# Reshaping a minibinder against mono-oxygenase ydhR

A tryptophan stands out on one helix of ydhR, a mono-oxygenase from Alphaproteobacteria, offering both a broad ring to lean on and a hydrogen bond donor. Our 65-residue minibinder lays its first helix alongside it.

Target sequence: MIIALVQIPRSPKPPAEAAIKGGLASAPIYREVKGLISKHYLNGEAGGGGVYMFDTAENAQAWFNDEWPAWMESRFGTRPTLTIYDCHVVVDNVAGEVRVDGEPAELPA

Starting binder: SSEEEAEAILDMIDPVMQLLLSARDRGEPTERLERRMRELIEMLGGNPEKQEEAEEAFEEFKRKR

Predicted starting complex, target first:
């Protein structure tokens, strides 16, 4: 599985209410994205961004295509950074499981 | 406020634009997403500067389609 970390340096940090409103407005659209497992919306003093988990590198690359940086720069007035990670192991204490490449895994004794 | 409303709409436009670009790159139909984009751009009418920027980006997408 893949983690894509997007950072938009120096983008203004919105108040929590505005961040929630914007996130909820877009959330139904992100539910349509092929292979997107989850998105964490990021709002920090150094800038905004997102953490995206994709099932495959192919689906991540299809989303973060060659035109993506130009669009984001036009929207935000600054060029985003994109960092891609392999993500094999997930600890999910809300679901009460550890997953390896999306499948529940047993912990070692 | 009018600015908060525009930002929420732009937050919807961002992923619709990426869906459009991804669909074109995969050779998938784009008609539904194009209608969605037109609706969102229309909703930006309260912020003409941002509406124009979104329209320009959408026209560029259509030229390369």
């Amino acid at each position: 599985m893949i983690i894509a970390l997007v950072q938009i340096p120096r983008s203004p940090k919105p108040p929590a209410e505005a961040a929630i409103k914007g996130g909820l407005a877009s959330a139904p659209i992100y539910r349509e994205v092929k292979g997107l497992i989850s998105k964490h919306y990021l709002n920090g003093e150094a800038g905004g961004g997102g953490v995206y988990m994709f099932d495959t590198a192919e689906n991540a690359q299809a989303w973060f295509n060659d035109e993506w940086p130009a669009w984001m720069e036009s929207r935000f007035g600054t060029r985003p950074t994109l960092t891609i990670y392999d993500c094999h192991v997930v600890v999910d204490n809300v679901a009460g499981e550890v997953r390896v490449d999306g499948e529940p895994a047993e912990l070692p004794a | 406020s009018s600015e908060e409303e525009a930002e929420a709409i732009l937050d919807m436009i961002d992923p619709v634009m990426q869906l459009l670009l991804s669909a074109r790159d995969r050779g998938e139909p784009t008609e539904r997403l194009e209608r969605r984009m037109r609706e969102l751009i229309e909703m930006l009418g309260g912020n003409p500067e941002k509406q124009e920027e979104a329209e320009e980006a959408f026209e560029e997408f259509k030229r390369k389609r």

Every structure and outcome here is computed, and none has been confirmed by experiment.

That tryptophan, the target's Trp71, forms a hydrophobic surface with Ile29, Tyr30, Trp63 and Trp68, bordered by the charged Glu32, Lys34, Glu67 and Arg75. All replacements are in the binder. Each mutant is built from and compared with the working design, the best one so far.

## Would glutamate 5 to phenylalanine, aspartate 25 to leucine and arginine 26 to histidine strengthen the grip?

Prediction: No, the modelled grip weakens.

Binder Arg26 hydrogen bonds to target Asn59 and lies against Lys34, whereas the shorter histidine rests on target Ala62. Positions 5 and 25 make little contact before or after. The lost hydrogen bond may matter, as may a salt bridge that disappears between binder Lys64 and target Glu67.

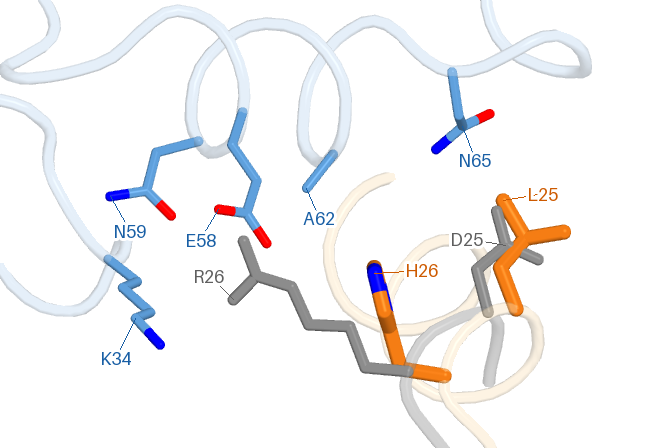
Arginine 26 to histidine and aspartate 25 to leucine near target Lys34, Asn59 and Ala62, with old side chains gray, new ones orange and target residues blue. Dashes in these pictures mark polar contacts in a single prediction; a bond that most other predictions lack is treated as absent in the text.

## Can I order glutamate 7 to aspartate and methionine 12 to threonine without losing binding?

Prediction: No, binding is expected to drop sharply.

This mutant cannot be placed reliably on the target. Shorter side chains might lose both Glu7's salt bridge to target Arg75 and Met12's hold on target Ala25 and Ile29.

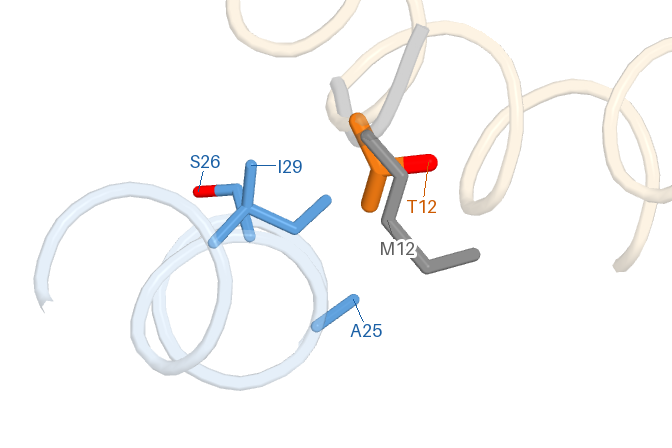
Methionine 12 to threonine, laid onto the earlier pose beside target Ala25 and Ile29.

## Briefly: what do aspartate 11 to serine and arginine 26 to glutamine do to binding?

Prediction: They have essentially no computed effect.

Ser11 trades a salt bridge with target Arg75 for a hydrogen bond to the target's Gly22 backbone, while Gln26 gives up the bond to target Asn59. Either the old contacts are dispensable or the gains offset them. The starting design stays.

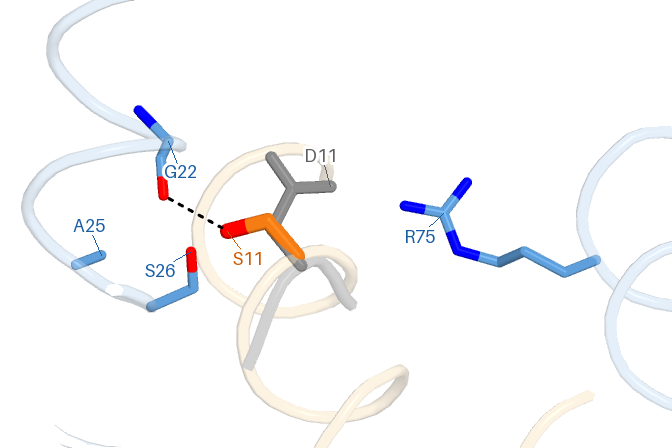
Aspartate 11 to serine beside target Gly22 and Arg75.

## Before I order leucine 21 to phenylalanine and aspartate 25 to histidine, do they hurt binding?

Prediction: No, they actually help predicted binding.

Phe21 keeps leucine's contact with target Glu67, reaches Trp71 and makes a backbone hydrogen bond to Asn65. His25 settles against target Ala62 and Asn65, where aspartate only grazed the latter. The rings plausibly cover more surface, though neither can take sole credit. Both join the working design.

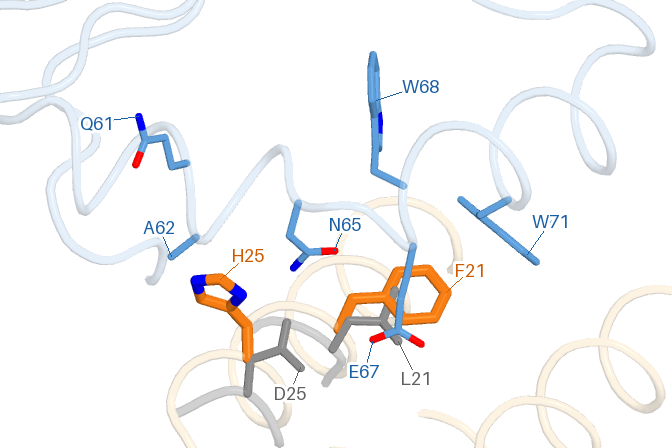
Leucine 21 to phenylalanine and aspartate 25 to histidine near target Ala62, Asn65, Glu67 and Trp71.

## Should aspartate 11 to leucine, leucine 19 to methionine and arginine 38 to glutamate leave binding intact, or change it?

Prediction: They are expected to leave it intact.

Leu11 stays on target Gly22 but cannot pair with Arg75. Met19 keeps target Trp63 and swaps Val33 for Glu32, while position 38 remains off the interface. A new salt bridge from binder Glu28 to target Lys34 may balance the loss. Nothing is carried forward.

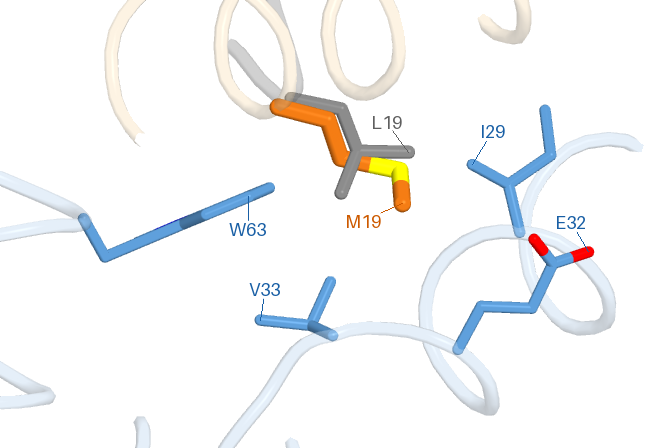
Leucine 19 to methionine among target Glu32, Val33 and Trp63.

## My budget covers only improvements: do alanine 8 to isoleucine, glutamine 18 to methionine and leucine 19 to methionine qualify?

Prediction: They qualify, as computed binding goes up.

Ile8 now reaches target Lys21. Met18 loses glutamine's hydrogen bond to the target's Trp63 backbone but nestles among Trp63, Phe64 and Trp68, an aromatic setting that suits a flexible, sulfur-bearing chain. Met19 again touches target Glu32 and Trp63. It also appeared in the preceding neutral mutant, so positions 8 and 18 seem likelier sources of the gain. All three are kept.

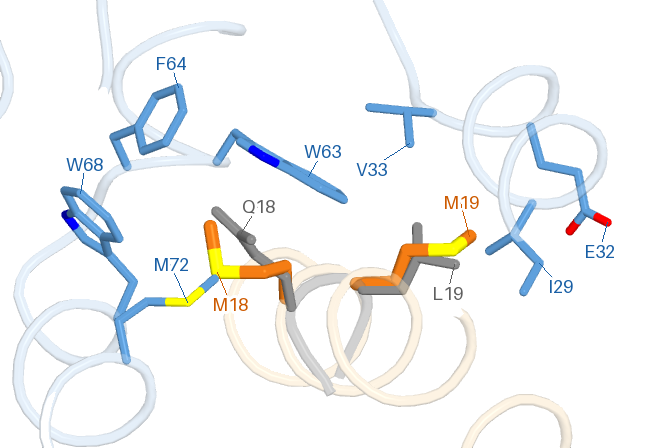
Glutamine 18 and leucine 19, each to methionine, near target Trp63, Phe64 and Trp68.

## Would glutamate 7 to tyrosine and proline 15 to tyrosine tighten the grip?

Prediction: No, the modelled grip becomes far weaker.

Compact Pro15 fits against target Ile29 and Tyr30, but tyrosine retains only Tyr30. Tyr7 exchanges the salt bridge to target Arg75 for contact with Pro14. The binder shifts, perhaps to accommodate the bulk, and its Asp14 loses a hydrogen bond to target Trp71.

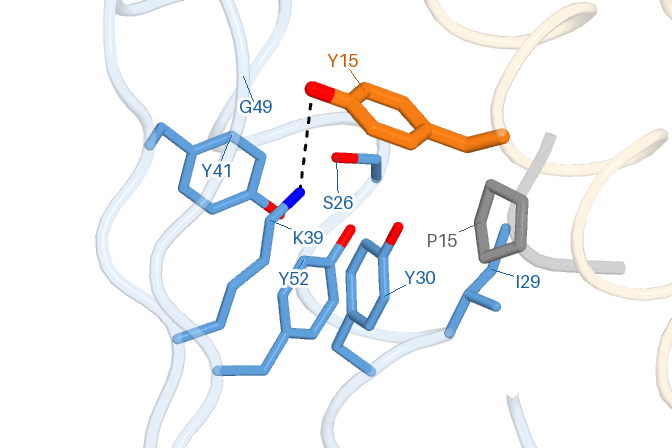
Proline 15 to tyrosine beside target Ser26, Ile29 and Tyr30.

## Can I safely order methionine 17 to isoleucine, methionine 18 to phenylalanine and histidine 25 to leucine?

Prediction: No, binding is expected to fall steeply.

No dependable arrangement of the complex emerges, so the new contacts are unknown. In the working design, Met17 lies on target Trp71, Met18 in the aromatic cluster and His25 on target Ala62 and Asn65. Branched or rigid side chains may fit poorly where methionine can bend.

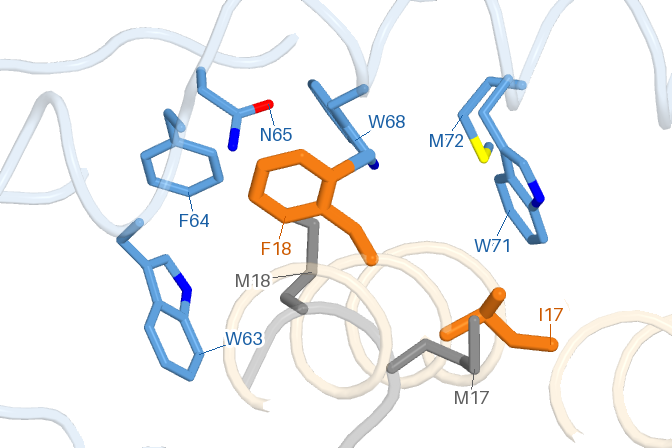
Methionine 18 to phenylalanine and methionine 17 to isoleucine, with target Trp63, Trp68 and Trp71.

## In short, how do isoleucine 13 to methionine and arginine 24 to tyrosine affect binding?

Prediction: They impair modelled binding.

Ile13 touches target Trp71 and Arg24 pairs with target Glu67, but neither successor holds a lasting contact. Binder Arg65 picks up the Glu67 salt bridge, apparently without making up the difference.

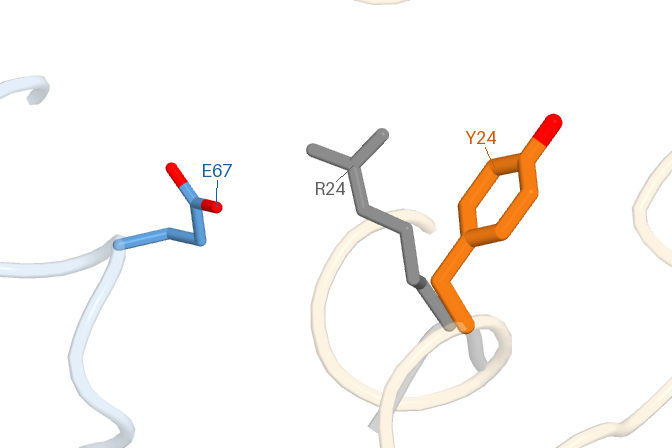
Arginine 24 to tyrosine near target Glu67.

## Before leucine 10 to valine, proline 15 to leucine and arginine 26 to lysine go on the order sheet, do they hurt binding?

Prediction: Yes, predicted binding suffers badly.

The smaller Val10 scarcely reaches target Arg75, which also loses its salt bridges to binder Glu7 and Asp11. Leu15 adds contact with target Ser26, and Lys26 drops the bond to target Asn59. Extra bulk at position 15 may lever the start of the helix away.

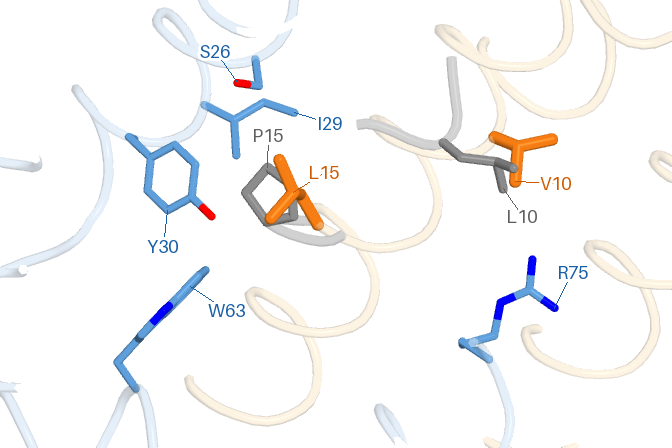
Proline 15 to leucine and leucine 10 to valine near target Ile29, Tyr30 and Arg75.

## Should I expect methionine 19 to lysine and serine 22 to asparagine to preserve binding, or change it?

Prediction: They change computed binding, much for the worse.

Lys19 gains a salt bridge to target Glu32 and a hydrogen bond to the Ile29 backbone, but the cost of holding a charge against a hydrophobic surface may outweigh them. Asn22 loses serine's bond to the target's Ala62 backbone, and binder Phe21 loses its bond to target Asn65.

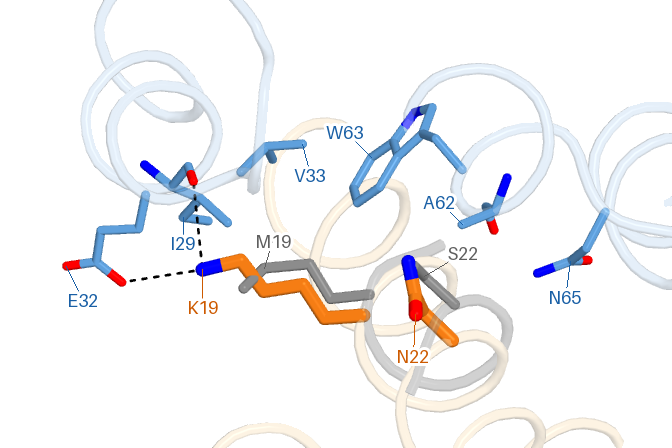
Methionine 19 to lysine and serine 22 to asparagine near target Glu32, Ala62 and Trp63.

## If I pay only for better binding, do methionine 18 to leucine and methionine 19 to lysine qualify?

Prediction: They don't, as modelled binding goes down.

Leu18 keeps target Trp63 and Trp68 while trading Phe64 for Trp71. Lys19 again pairs with target Glu32 amid the nonpolar Ile29, Val33 and Trp63. A repeated loss casts suspicion on the lysine, although it is not tested alone.

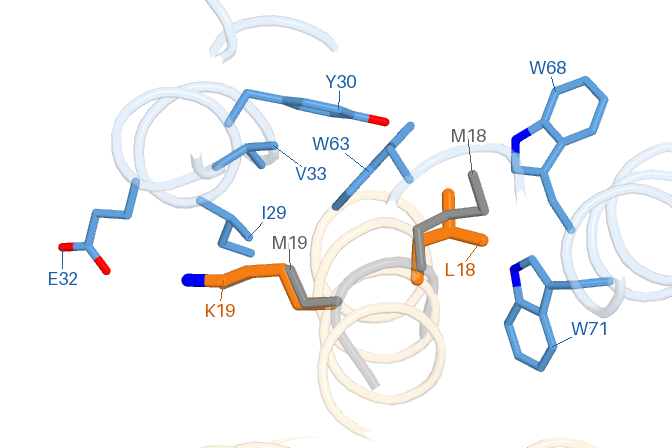
Methionine 19 to lysine and methionine 18 to leucine among target Glu32, Trp63 and Trp68.

## Would leucine 10 to tryptophan, aspartate 14 to phenylalanine and arginine 32 to lysine strengthen the hold?

Prediction: No, the predicted hold weakens greatly.

Binder Asp14 links target Trp71 and Arg75 through a hydrogen bond and a salt bridge, and phenylalanine can make neither. Both new rings find target Phe76 as the binder moves, and target Arg75 also loses its other acidic partners. Lys32 preserves the pairing with target Glu32, so the rings are the likelier cause.

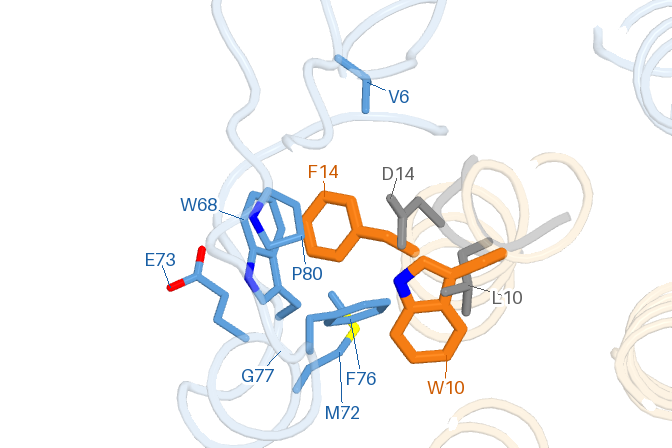
Aspartate 14 to phenylalanine and leucine 10 to tryptophan near target Trp68, Met72 and Phe76, with the old binder laid onto the new pose.

## Can I order isoleucine 8 to valine, methionine 18 to glutamine and histidine 25 to tyrosine without worry?

Prediction: Yes, binding is expected to hold steady.

Val8 still touches target Lys21, and Tyr25 covers target Ala62 and Asn65 as histidine does. Gln18 leaves target Phe64 but hydrogen bonds to Trp68 and the Trp63 backbone, perhaps an even exchange. The working design is unchanged.

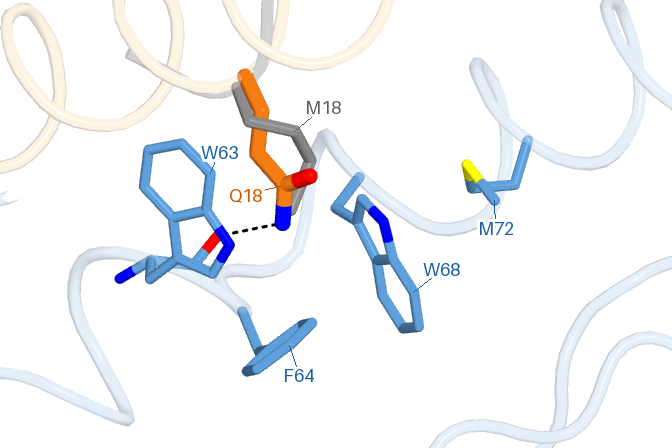
Methionine 18 to glutamine among target Trp63, Phe64 and Trp68.

## Briefly: what do aspartate 11 to leucine, serine 22 to alanine and arginine 32 to glutamate do to binding?

Prediction: They improve computed binding.

Each gives up a polar interaction. Leu11 rests on target Gly22 without bridging to Arg75, Ala22 touches target Ala62 without a hydrogen bond, and binder Glu32 lets go of target Glu32, which still pairs with binder Arg36.

The contacts do not readily explain the gain, and Leu11 appeared earlier in a neutral mutant. Leucine and alanine both favor helices, which may contribute. All three enter the working design.

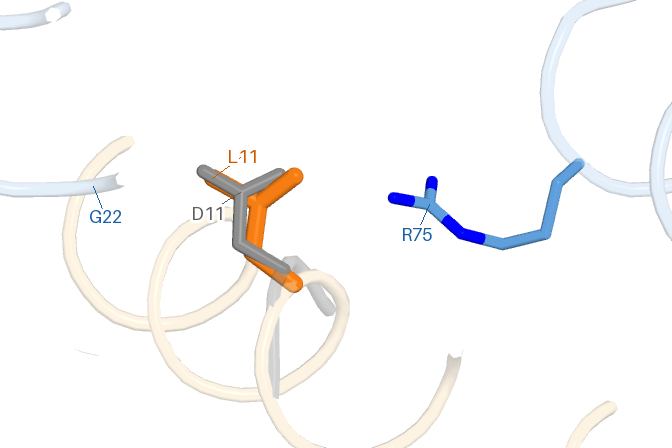
Aspartate 11 to leucine beside target Gly22 and Arg75.

## Before I order proline 15 to alanine and histidine 25 to valine, do they harm binding?

Prediction: Yes, modelled binding suffers.

Ala15 retains target Ile29 and Tyr30 but falls short of Trp63, possibly leaving a gap that proline fills. Val25 touches target Asn65 as well as Ala62, though its branching is generally unfavorable in a helix.

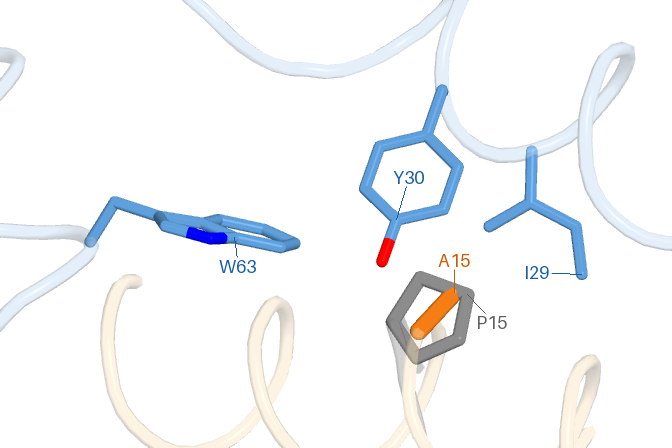
Proline 15 to alanine against target Ile29, Tyr30 and Trp63.

## Should phenylalanine 21 to leucine and arginine 26 to glutamate leave binding as it is, or change it?

Prediction: They change predicted binding for the worse.

Glu26 removes a positive charge from beside target Lys34, yet forms no salt bridge with it and loses the Asn59 hydrogen bond. Leu21 still touches target Glu67. Binder Asp14 also loses its bond to target Trp71, and Pro15 its contact with target Trp63, suggesting a looser fit along the helix.

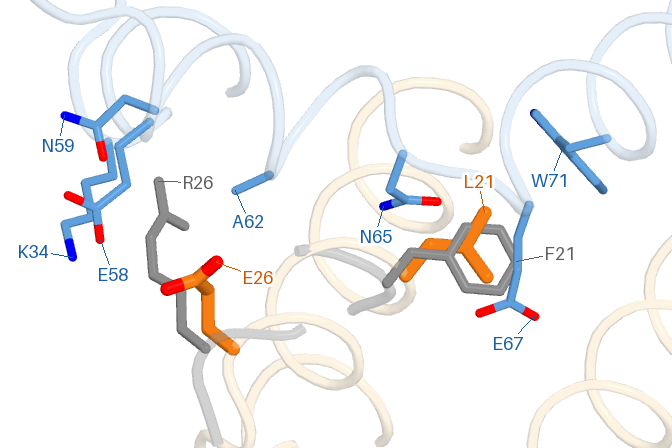
Arginine 26 to glutamate and phenylalanine 21 to leucine near target Lys34, Asn59 and Glu67.

## The overall best design

The last working design is the best: SSEEEAEIILLMIDPVMMMLFAARHRGEPTEELERRMRELIEMLGGNPEKQEEAEEAFEEFKRKR

It differs from the start by Ile8, Leu11, Met18, Met19, Phe21, Ala22, His25 and Glu32. Its predicted binding is far better, and its interface is modelled with confidence.

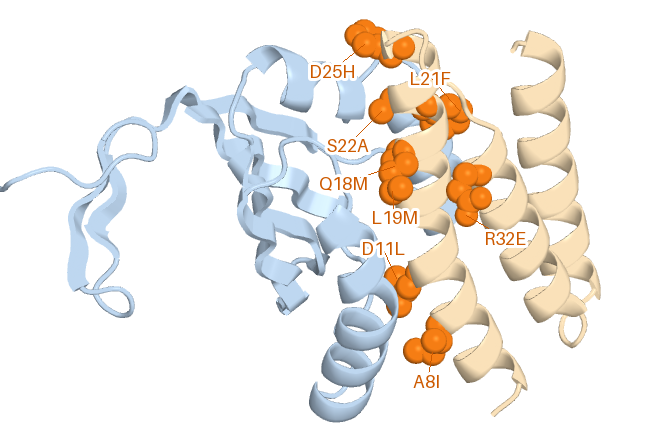
The final complex, with the target pale blue, the binder pale orange and side chains that differ from the start as orange spheres.

## What ydhR wants from a binder

Because the replacements come in groups, preferences at single positions are inferences. The predictions favor a helix with a closely fitted nonpolar face. Binder Met12, Pro15 and Val16 cover target Ile29, binder Ile13 and Met17 meet target Trp71, and binder Met18 and Met19 lie on target Trp63. Glutamine also appears workable at 18, and leucine at 19. Farther along, the favored designs carry rings at 21 and 25 and a small residue at 22.

Around that face, the predictions favor acidic binder residues at 7 and 14 for target Arg75, with Leu10 alongside, and Arg24 for target Glu67. Binder Arg26 is worth keeping for target Asn59, though glutamine seems tolerated. The salt bridges from positions 11 and 32 look expendable.

The computed results argue against replacing Pro15 with anything tried, larger or smaller, and against lysine at 19 or large rings at 10, 14 and 18. Added bulk or a new salt bridge seems a poor bargain when it disturbs how the helix sits on the target.